# Changing a minibinder against a bS18 acetyltransferase

A tryptophan on one of the target's β-strands formed a landmark of the site, lying against the starting binder's second helix, with charged residues and a tyrosine-bearing loop nearby. The target was the [ribosomal protein bS18]-alanine N-acetyltransferase from Bacillota, and the binder was a 70-residue minibinder. All structures and binding outcomes here were computed from models of the pair, and none was measured.

Target: MMVRYRLMRSQDVPGVFKVDQACFLHNWTQDSYHAEIKNCLSNYIVAEADGEIIGFGGFWQVIDEAHITNIAVLEAYRQIGVGQSIMNAMLALAQEKGCVGMTLEVRGDNQPALNFYLKNKFTREGRRKDYYGLGMDAIIMWRYGLE

Starting binder: MLTIREFRREFREKRGNRRGLYRLARDAVRDLKQLISPENQNPGPLGDDEREEYIELLQEVQEEVQRLAR

The predicted pose of the binder on its target:
């Protein structure tokens, strides 16, 4: 199986939406992903296998910082390196665009995601209280040295 | 989260202040990401027009920060 990693295009949106629906409880709409294509800050990578979107990840570039918005991989394709490859593609694109660092917010109780970001050289740098709702704080993580 | 009017005021007051504008942009992005996050239990109502205007203001702040850095 060959997985291709590339920028998201308008025709990918139905597939990206399907991955979103499979991975998240609170879903973005197809219109939201179309808006990301038009958003000049936004950069989205899709993972494609056999014409099917199996994962994606995106970030907004603000000045010289890449701010991850979301990342998802269909469960059937986890543990074969798709998530790592999406991260690598986003890091390479952020570096190409002149970003010096990448940052994200993650639930404090999402240990698998925390472990994934720690493996990718992100460090815990802060906390936002009630970011996701009452009692649901975000951990702020950063990775520097992209330049 | 700053309203559009408050954001414009902060941008105006911080014009020429590269560090202040950098922080304004970072804080605004994090607030906007909170509102649209699929993990957020209580996403605020931000209309498409307001979201687009916020993004346009962020672009303007970025341009000013780059101008000041040159």
């Amino acid at each position: 199986m060959m997985v291709r990693y590339r920028l998201m295009r308008s025709q990918d949106v139905p597939g990206v939406f399907k991955v979103d629906q499979a991975c998240f409880l609170h879903n973005w709409t197809q219109d939201s992903y179309h808006a990301e294509i038009k958003n000049c800050l936004s950069n989205y990578i899709v993972a494609e296998a056999d014409g099917e979107i199996i994962g994606f990840g995106g970030f907004w570039q603000v000045i010289d910082e890449a701010h991850i918005t979301n990342i998802a991989v269909l469960e059937a394709y986890r543990q074969i390196g798709v998530g790592q490859s999406i991260m690598n593609a986003m890091l390479a694109l952020a570096q190409e665009k002149g970003c010096v660092g990448m940052t994200l917010e993650v639930r404090g109780d999402n240990q698998p995601a925390l472990n994934f970001y720690l493996k990718n050289k992100f460090t815990r740098e802060g906390r936002r209280k009630d970011y996701y709702g009452l009692g649901m704080d975000a951990i702020i993580m950063w990775r520097y040295g992209l330049e | 989260m700053l309203t559009i009017r408050e954001f414009r005021r902060e941008f105006r007051e911080k014009r020429g202040n590269r560090r202040g504008l950098y922080r304004l942009a970072r804080d605004a992005v994090r607030d906007l990401k909170q509102l649209i996050s699929p993990e957020n239990q209580n996403p605020g109502p931000l209309g498409d027009d307001e979201r687009e205007e916020y993004i346009e203001l962020l672009q303007e702040v970025q341009e000013e920060v780059q101008r000041l850095a040159r």

Each mutant was made from the best design so far, the incumbent, and compared with it. Changes always refer to binder residues and came in pairs, so their separate effects could only be inferred.

## V29H+R30M

V29H+R30M, in helix 2, made the modelled interaction much weaker. Binder R30 had formed a salt bridge with target E105 and hydrogen-bonded to target T103 and Y131. Uncharged methionine only grazed target R128 and Y131. Histidine at 29 kept target V62 but traded H67 for L41. Losing the arginine's polar network was a plausible cause.

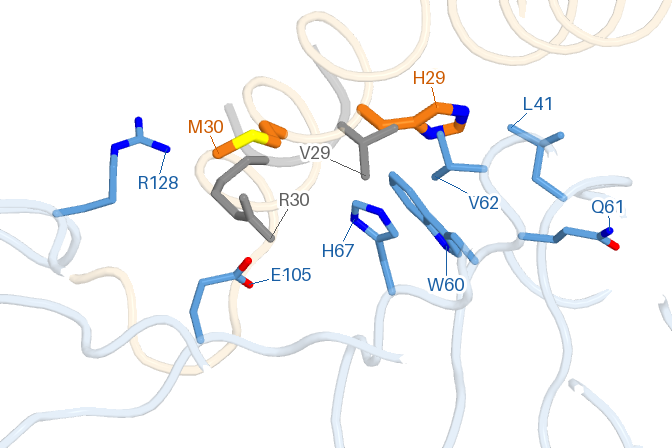
V29H+R30M near target V62, H67, E105 and R128, with old side chains gray, new ones orange and target residues blue. Here and below, any dashes link polar atoms that lie close in one sampled model; some don't hold up in repeat predictions, and the text doesn't count them.

## E39V+Q41N

The loop changes E39V+Q41N gave a poorer predicted binder. Valine still touched target Y132 but could not replace the glutamate's salt bridge to target R107. The shorter asparagine kept the backbone hydrogen bond to target Y132 and the contact with M136, but no longer packed against Y132 or G133.

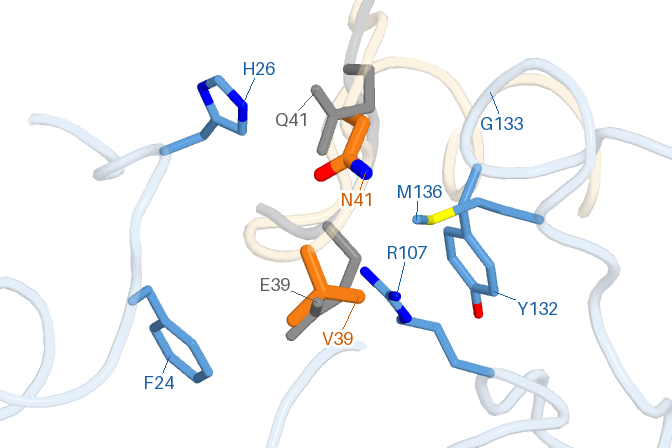
E39V+Q41N near target R107, Y132, G133 and M136.

## I36M+S37V

I36M+S37V was predicted to be tolerated, without displacing the incumbent. At the end of helix 2, methionine still touched target W28 but lost the isoleucine's backbone hydrogen bond to it and the contact with target W60. In the following loop, valine settled against target Y131 and Y132, where serine had hardly reached, perhaps compensating.

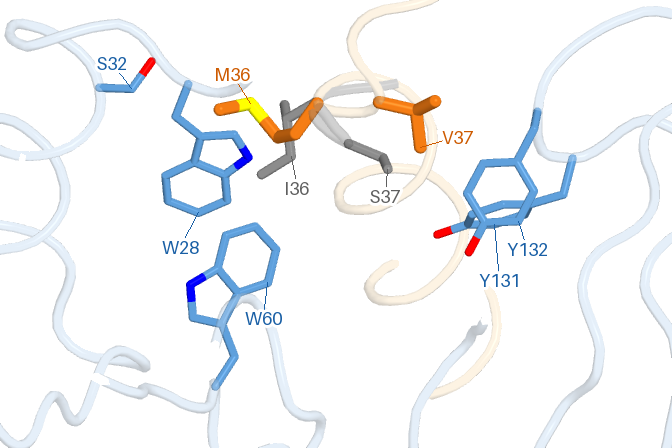
I36M+S37V among target W28, W60, Y131 and Y132.

## I36L+P38M

I36L+P38M left the modelled interaction about as strong, and was not kept. Leucine preserved packing against target W28 and W60, though not the backbone hydrogen bond. Loop position 38 switched from target F24 to Y132, and binder E39 lost its salt bridge. This region seemed to accept alternative contacts.

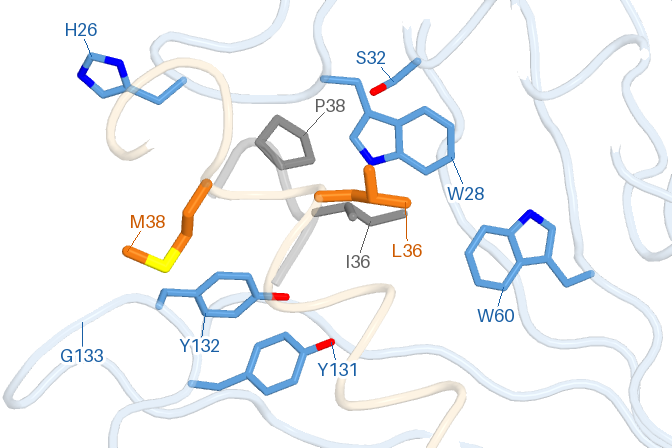
I36L+P38M with target W28, W60 and Y132.

## D31E+L58G

D31E+L58G was predicted to be severely damaging. In helix 2, the longer glutamate lost the aspartate's salt bridge to target R128 despite having the same charge. In helix 3, glycine gave up the leucine's packing against target L41. Glycine also tends to destabilize helices, which may have added to the cost.

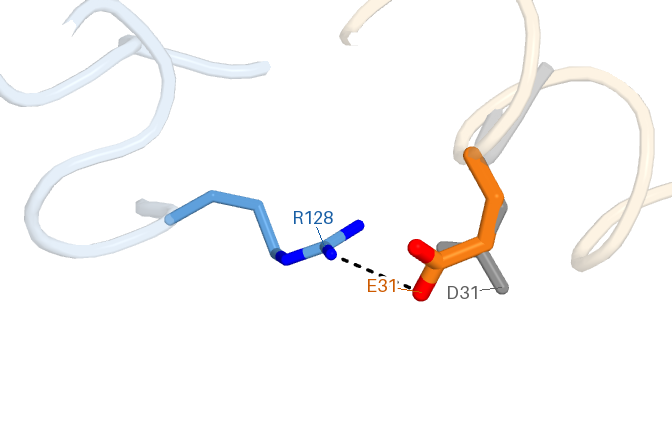
D31E beside target R128.

## R26F+R30Y

R26F+R30Y underperformed in silico. The two helix 2 arginines had formed salt bridges with target E65 and E105, respectively. Phenylalanine instead lay against target V62, I63 and E65, and tyrosine against target H67, E105 and R128. Aromatic packing apparently did not make up for lost charge pairing on these acidic strands.

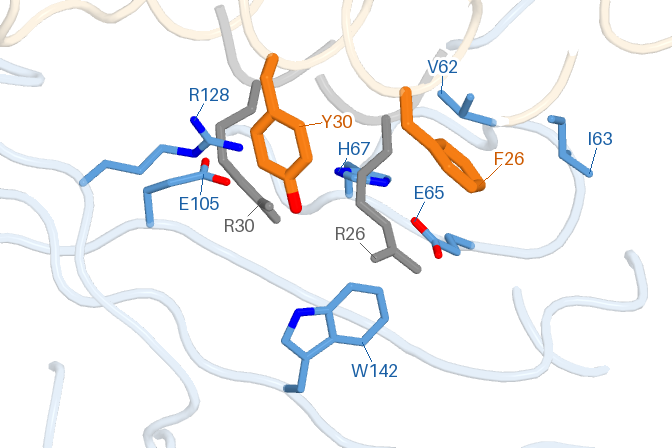
R26F+R30Y near target V62, I63, E65, H67, E105 and R128.

## I36L+E39H

With I36L+E39H, predicted binding was essentially unchanged, and the incumbent stayed. Leucine retained the backbone hydrogen bond to target W28 and packing against W60. Histidine exchanged the salt bridge for packing against target F24 and R107, while still touching Y132. A negative charge at 39 therefore looked replaceable.

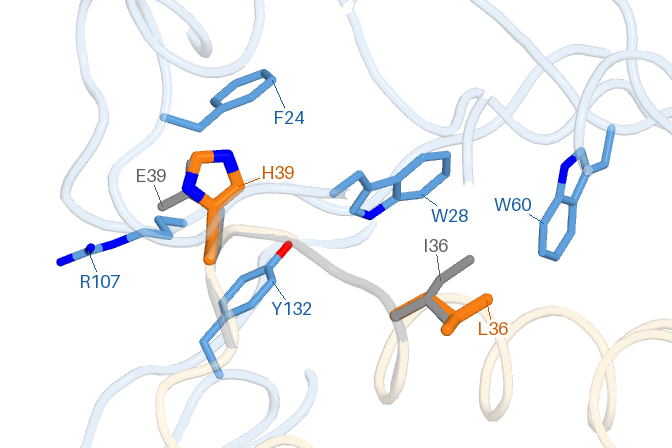
E39H+I36L with target F24, W28, W60, R107 and Y132.

## K33N+R51H

K33N+R51H was less likely to bind, by the model. In helix 2, asparagine kept the lysine's hydrogen bond to the backbone of target I68. However, it reduced the salt bridge with target E105 to a hydrogen bond and lost packing against target W60 and H67. In helix 3, histidine dropped the arginine's salt bridge to target E36 and found no lasting partner.

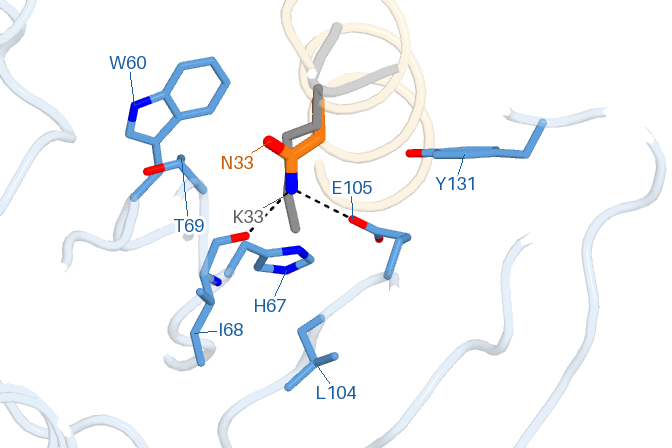
K33N among target W60, H67, I68 and E105.

## Y22F+I55L

The modelled interaction got weaker with Y22F+I55L. Lacking the tyrosine hydroxyl, helix 2 position 22 still packed against target I63 and E65 but lost its hydrogen bonds to target D64 and E65. In helix 3, leucine kept target N39 and exchanged L41 for W60. Either conservative change could have been responsible.

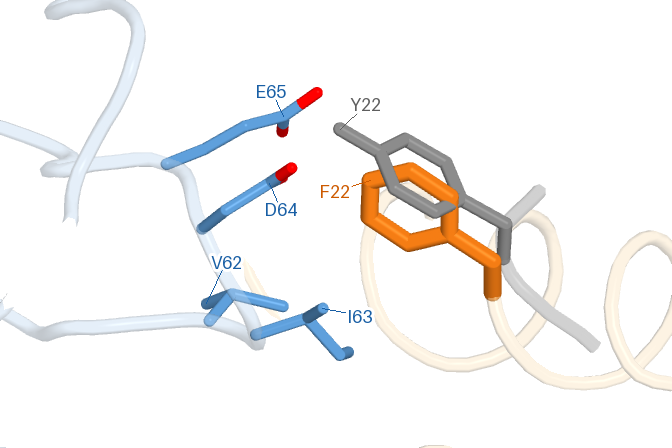
Y22F beside target I63, D64 and E65.

## Y22W+L58Y

Y22W+L58Y gave a far poorer predicted binder. Like phenylalanine, tryptophan touched target I63 and E65 without the tyrosine's hydrogen bonds. Tyrosine at 58 still met target L41, as leucine had. The larger rings may have fitted badly, but the contacts did not explain the size of the drop.

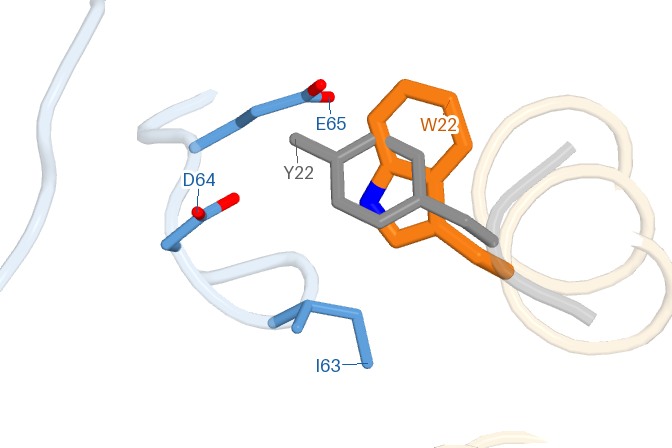
Y22W beside target I63, D64 and E65.

## R51H+Q62T

R51H+Q62T, both in helix 3, outperformed in silico and became the incumbent. Histidine again gave up the salt bridge to target E36, but this time packed against target W60, which binder I55 now reached too. Threonine preserved the glutamine's packing and hydrogen bond to the backbone of target I63. Closer packing around the tryptophan may have helped. Since R51H had also appeared in a weaker mutant, its value alone remained unknown.

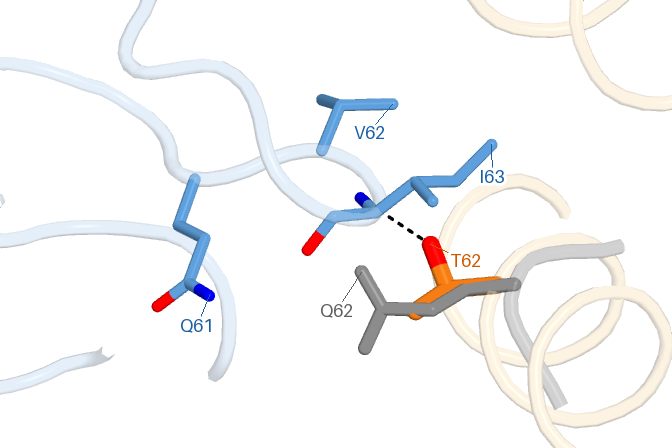
Q62T near target Q61, V62 and I63.

## V29T+G44E

V29T+G44E was predicted to be advantageous, and this mutant took over as incumbent, carrying R51H+Q62T along. Threonine, branched and similar in size to valine, kept the same packing against target W60, V62 and H67. Loop position 44 made no persistent target contact before or after. The contacts offered no explanation for the gain.

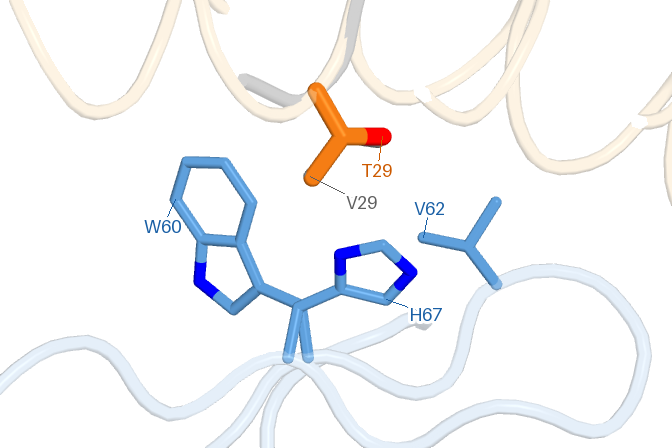
V29T against target W60, V62 and H67.

## S37M+E39K

S37M+E39K weakened the modelled interaction. Methionine reached target Y131, but lysine lost the glutamate's contacts with target R107 and Y132 and only brushed H26. Binder P38 also left target F24. Repulsion from target R107 was a reasonable inference, since neutral histidine at 39 had stayed against that arginine.

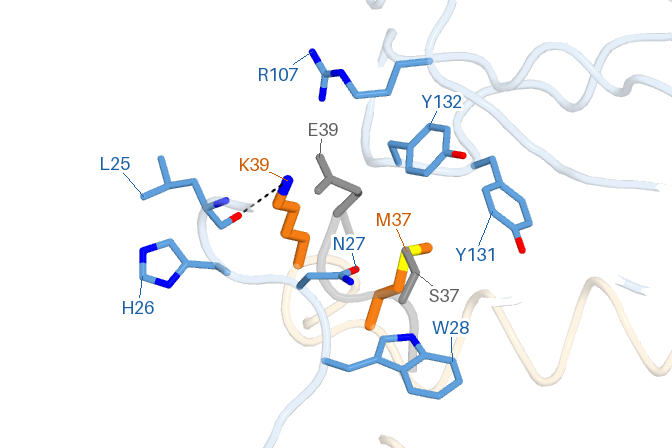
S37M+E39K near target H26, R107, Y131 and Y132, with the old binder overlaid on the new pose.

## P38Y+N40G

The model rated P38Y+N40G less likely to bind. Tyrosine lay against target H26 and N27 instead of the proline's partner, F24, while glycine lost the asparagine's contact with target Y132. Removing a proline and adding a glycine may also have made this binder loop too flexible.

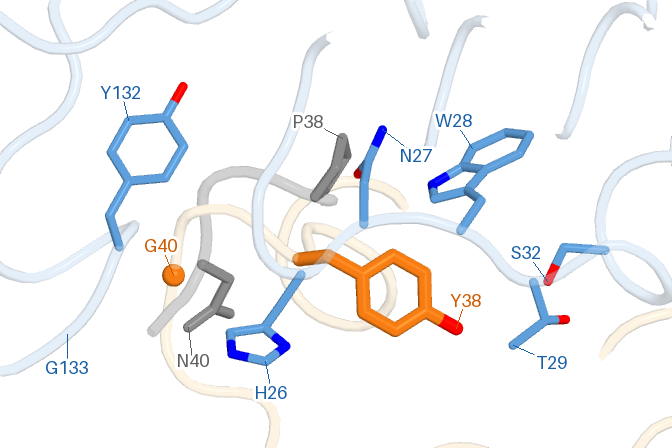
P38Y+N40G near target H26, N27 and Y132.

## D31T+N40P

D31T+N40P was predicted to be damaging. Threonine replaced the salt bridge to target R128 with a hydrogen bond, and proline lost contact with target Y132. Binder Q34 and I36 also lost hydrogen bonds to target R128 and W28, respectively, suggesting that the disturbance spread along helix 2.

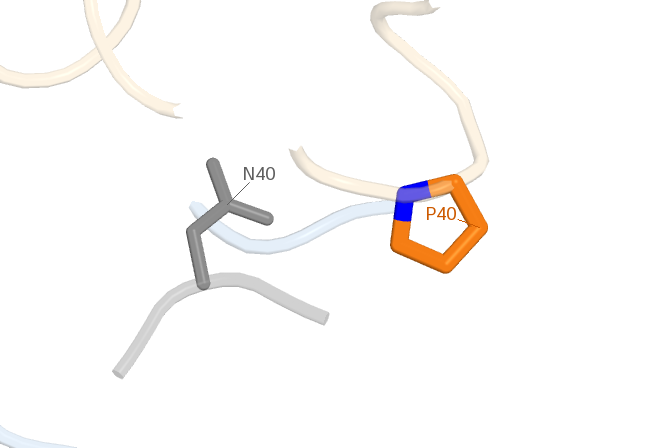
N40P, with the old binder overlaid on the new pose and no target residue close enough to draw.

## Q41I+V65W

Q41I+V65W performed about like the incumbent in silico and was set aside. Isoleucine kept the backbone hydrogen bond to target Y132, which needs no particular side chain, and added target G133 to the M136 contact. In helix 3, tryptophan extended the valine's contact with target I63 to D64. The extra packing brought no evident benefit.

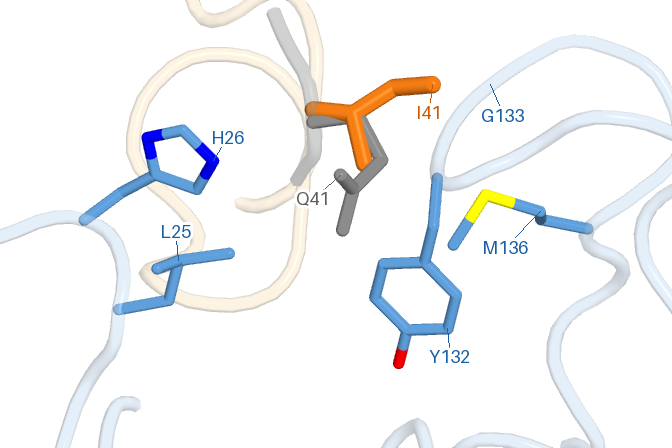
Q41I beside target Y132, G133 and M136.

## L21F+I55H

L21F+I55H underperformed badly in silico. Helix 2 position 21 only skimmed target I63 with either side chain. Histidine at 55 gained a hydrogen bond to target E36 but lost the isoleucine's contact with L41, and binder H51 left target W60. Binder D48 also came near binder-facing acidic charge, with an unclear effect. Both replacements for I55 lost target L41, suggesting that this hydrophobic contact mattered.

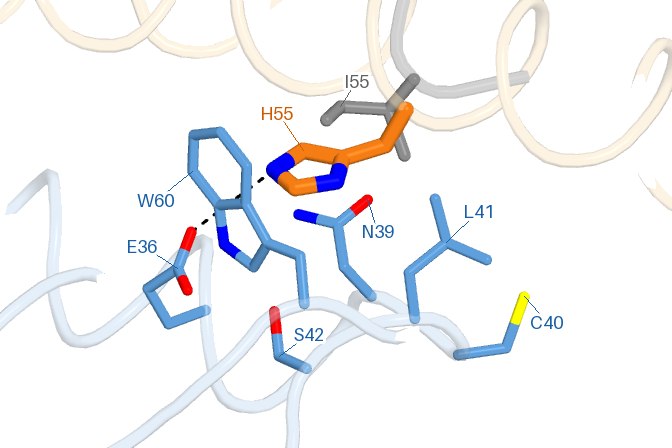
I55H among target E36, N39, L41 and W60.

## What the predictions favored

The best design carried V29T+G44E+R51H+Q62T. It was a far better predicted binder than the start, with a confidently modelled interface.

Final binder: MLTIREFRREFREKRGNRRGLYRLARDATRDLKQLISPENQNPEPLGDDEHEEYIELLQEVTEEVQRLAR

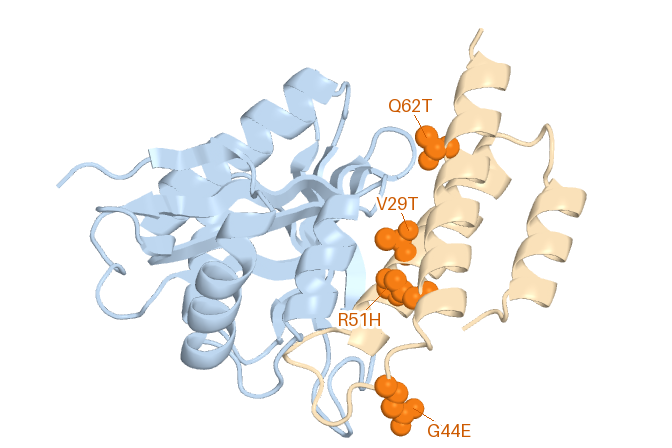
The final complex, with the target pale blue, the binder pale orange and side chains that differ from the start as orange spheres.

The predictions favored a helix 2 that matched the target's charges: binder R26 against target E65, binder R30 and K33 against target E105, and binder D31 against target R128. They also favored tyrosine at binder position 22, hydrogen-bonded to target D64.

Target W60 was best covered by binder T29, L32, K33, I36, H51 and I55, with a small branched residue at 29 and some freedom among hydrophobic residues at 36. On helix 3, the model preferred binder I55 and L58 against target L41, and accepted a compact threonine at 62 against target I63. The binder loop held target Y132 through the backbone at 41 and the side chain of N40, with glutamate or histidine at 39 facing target R107.

Though each was tested only within a pair, the changes the predictions argued against were neutralizing helix 2's charges, lengthening D31, replacing Y22 or I55, putting glycine or tyrosine at 58, putting glycine or proline at 40, and pointing a lysine toward target R107.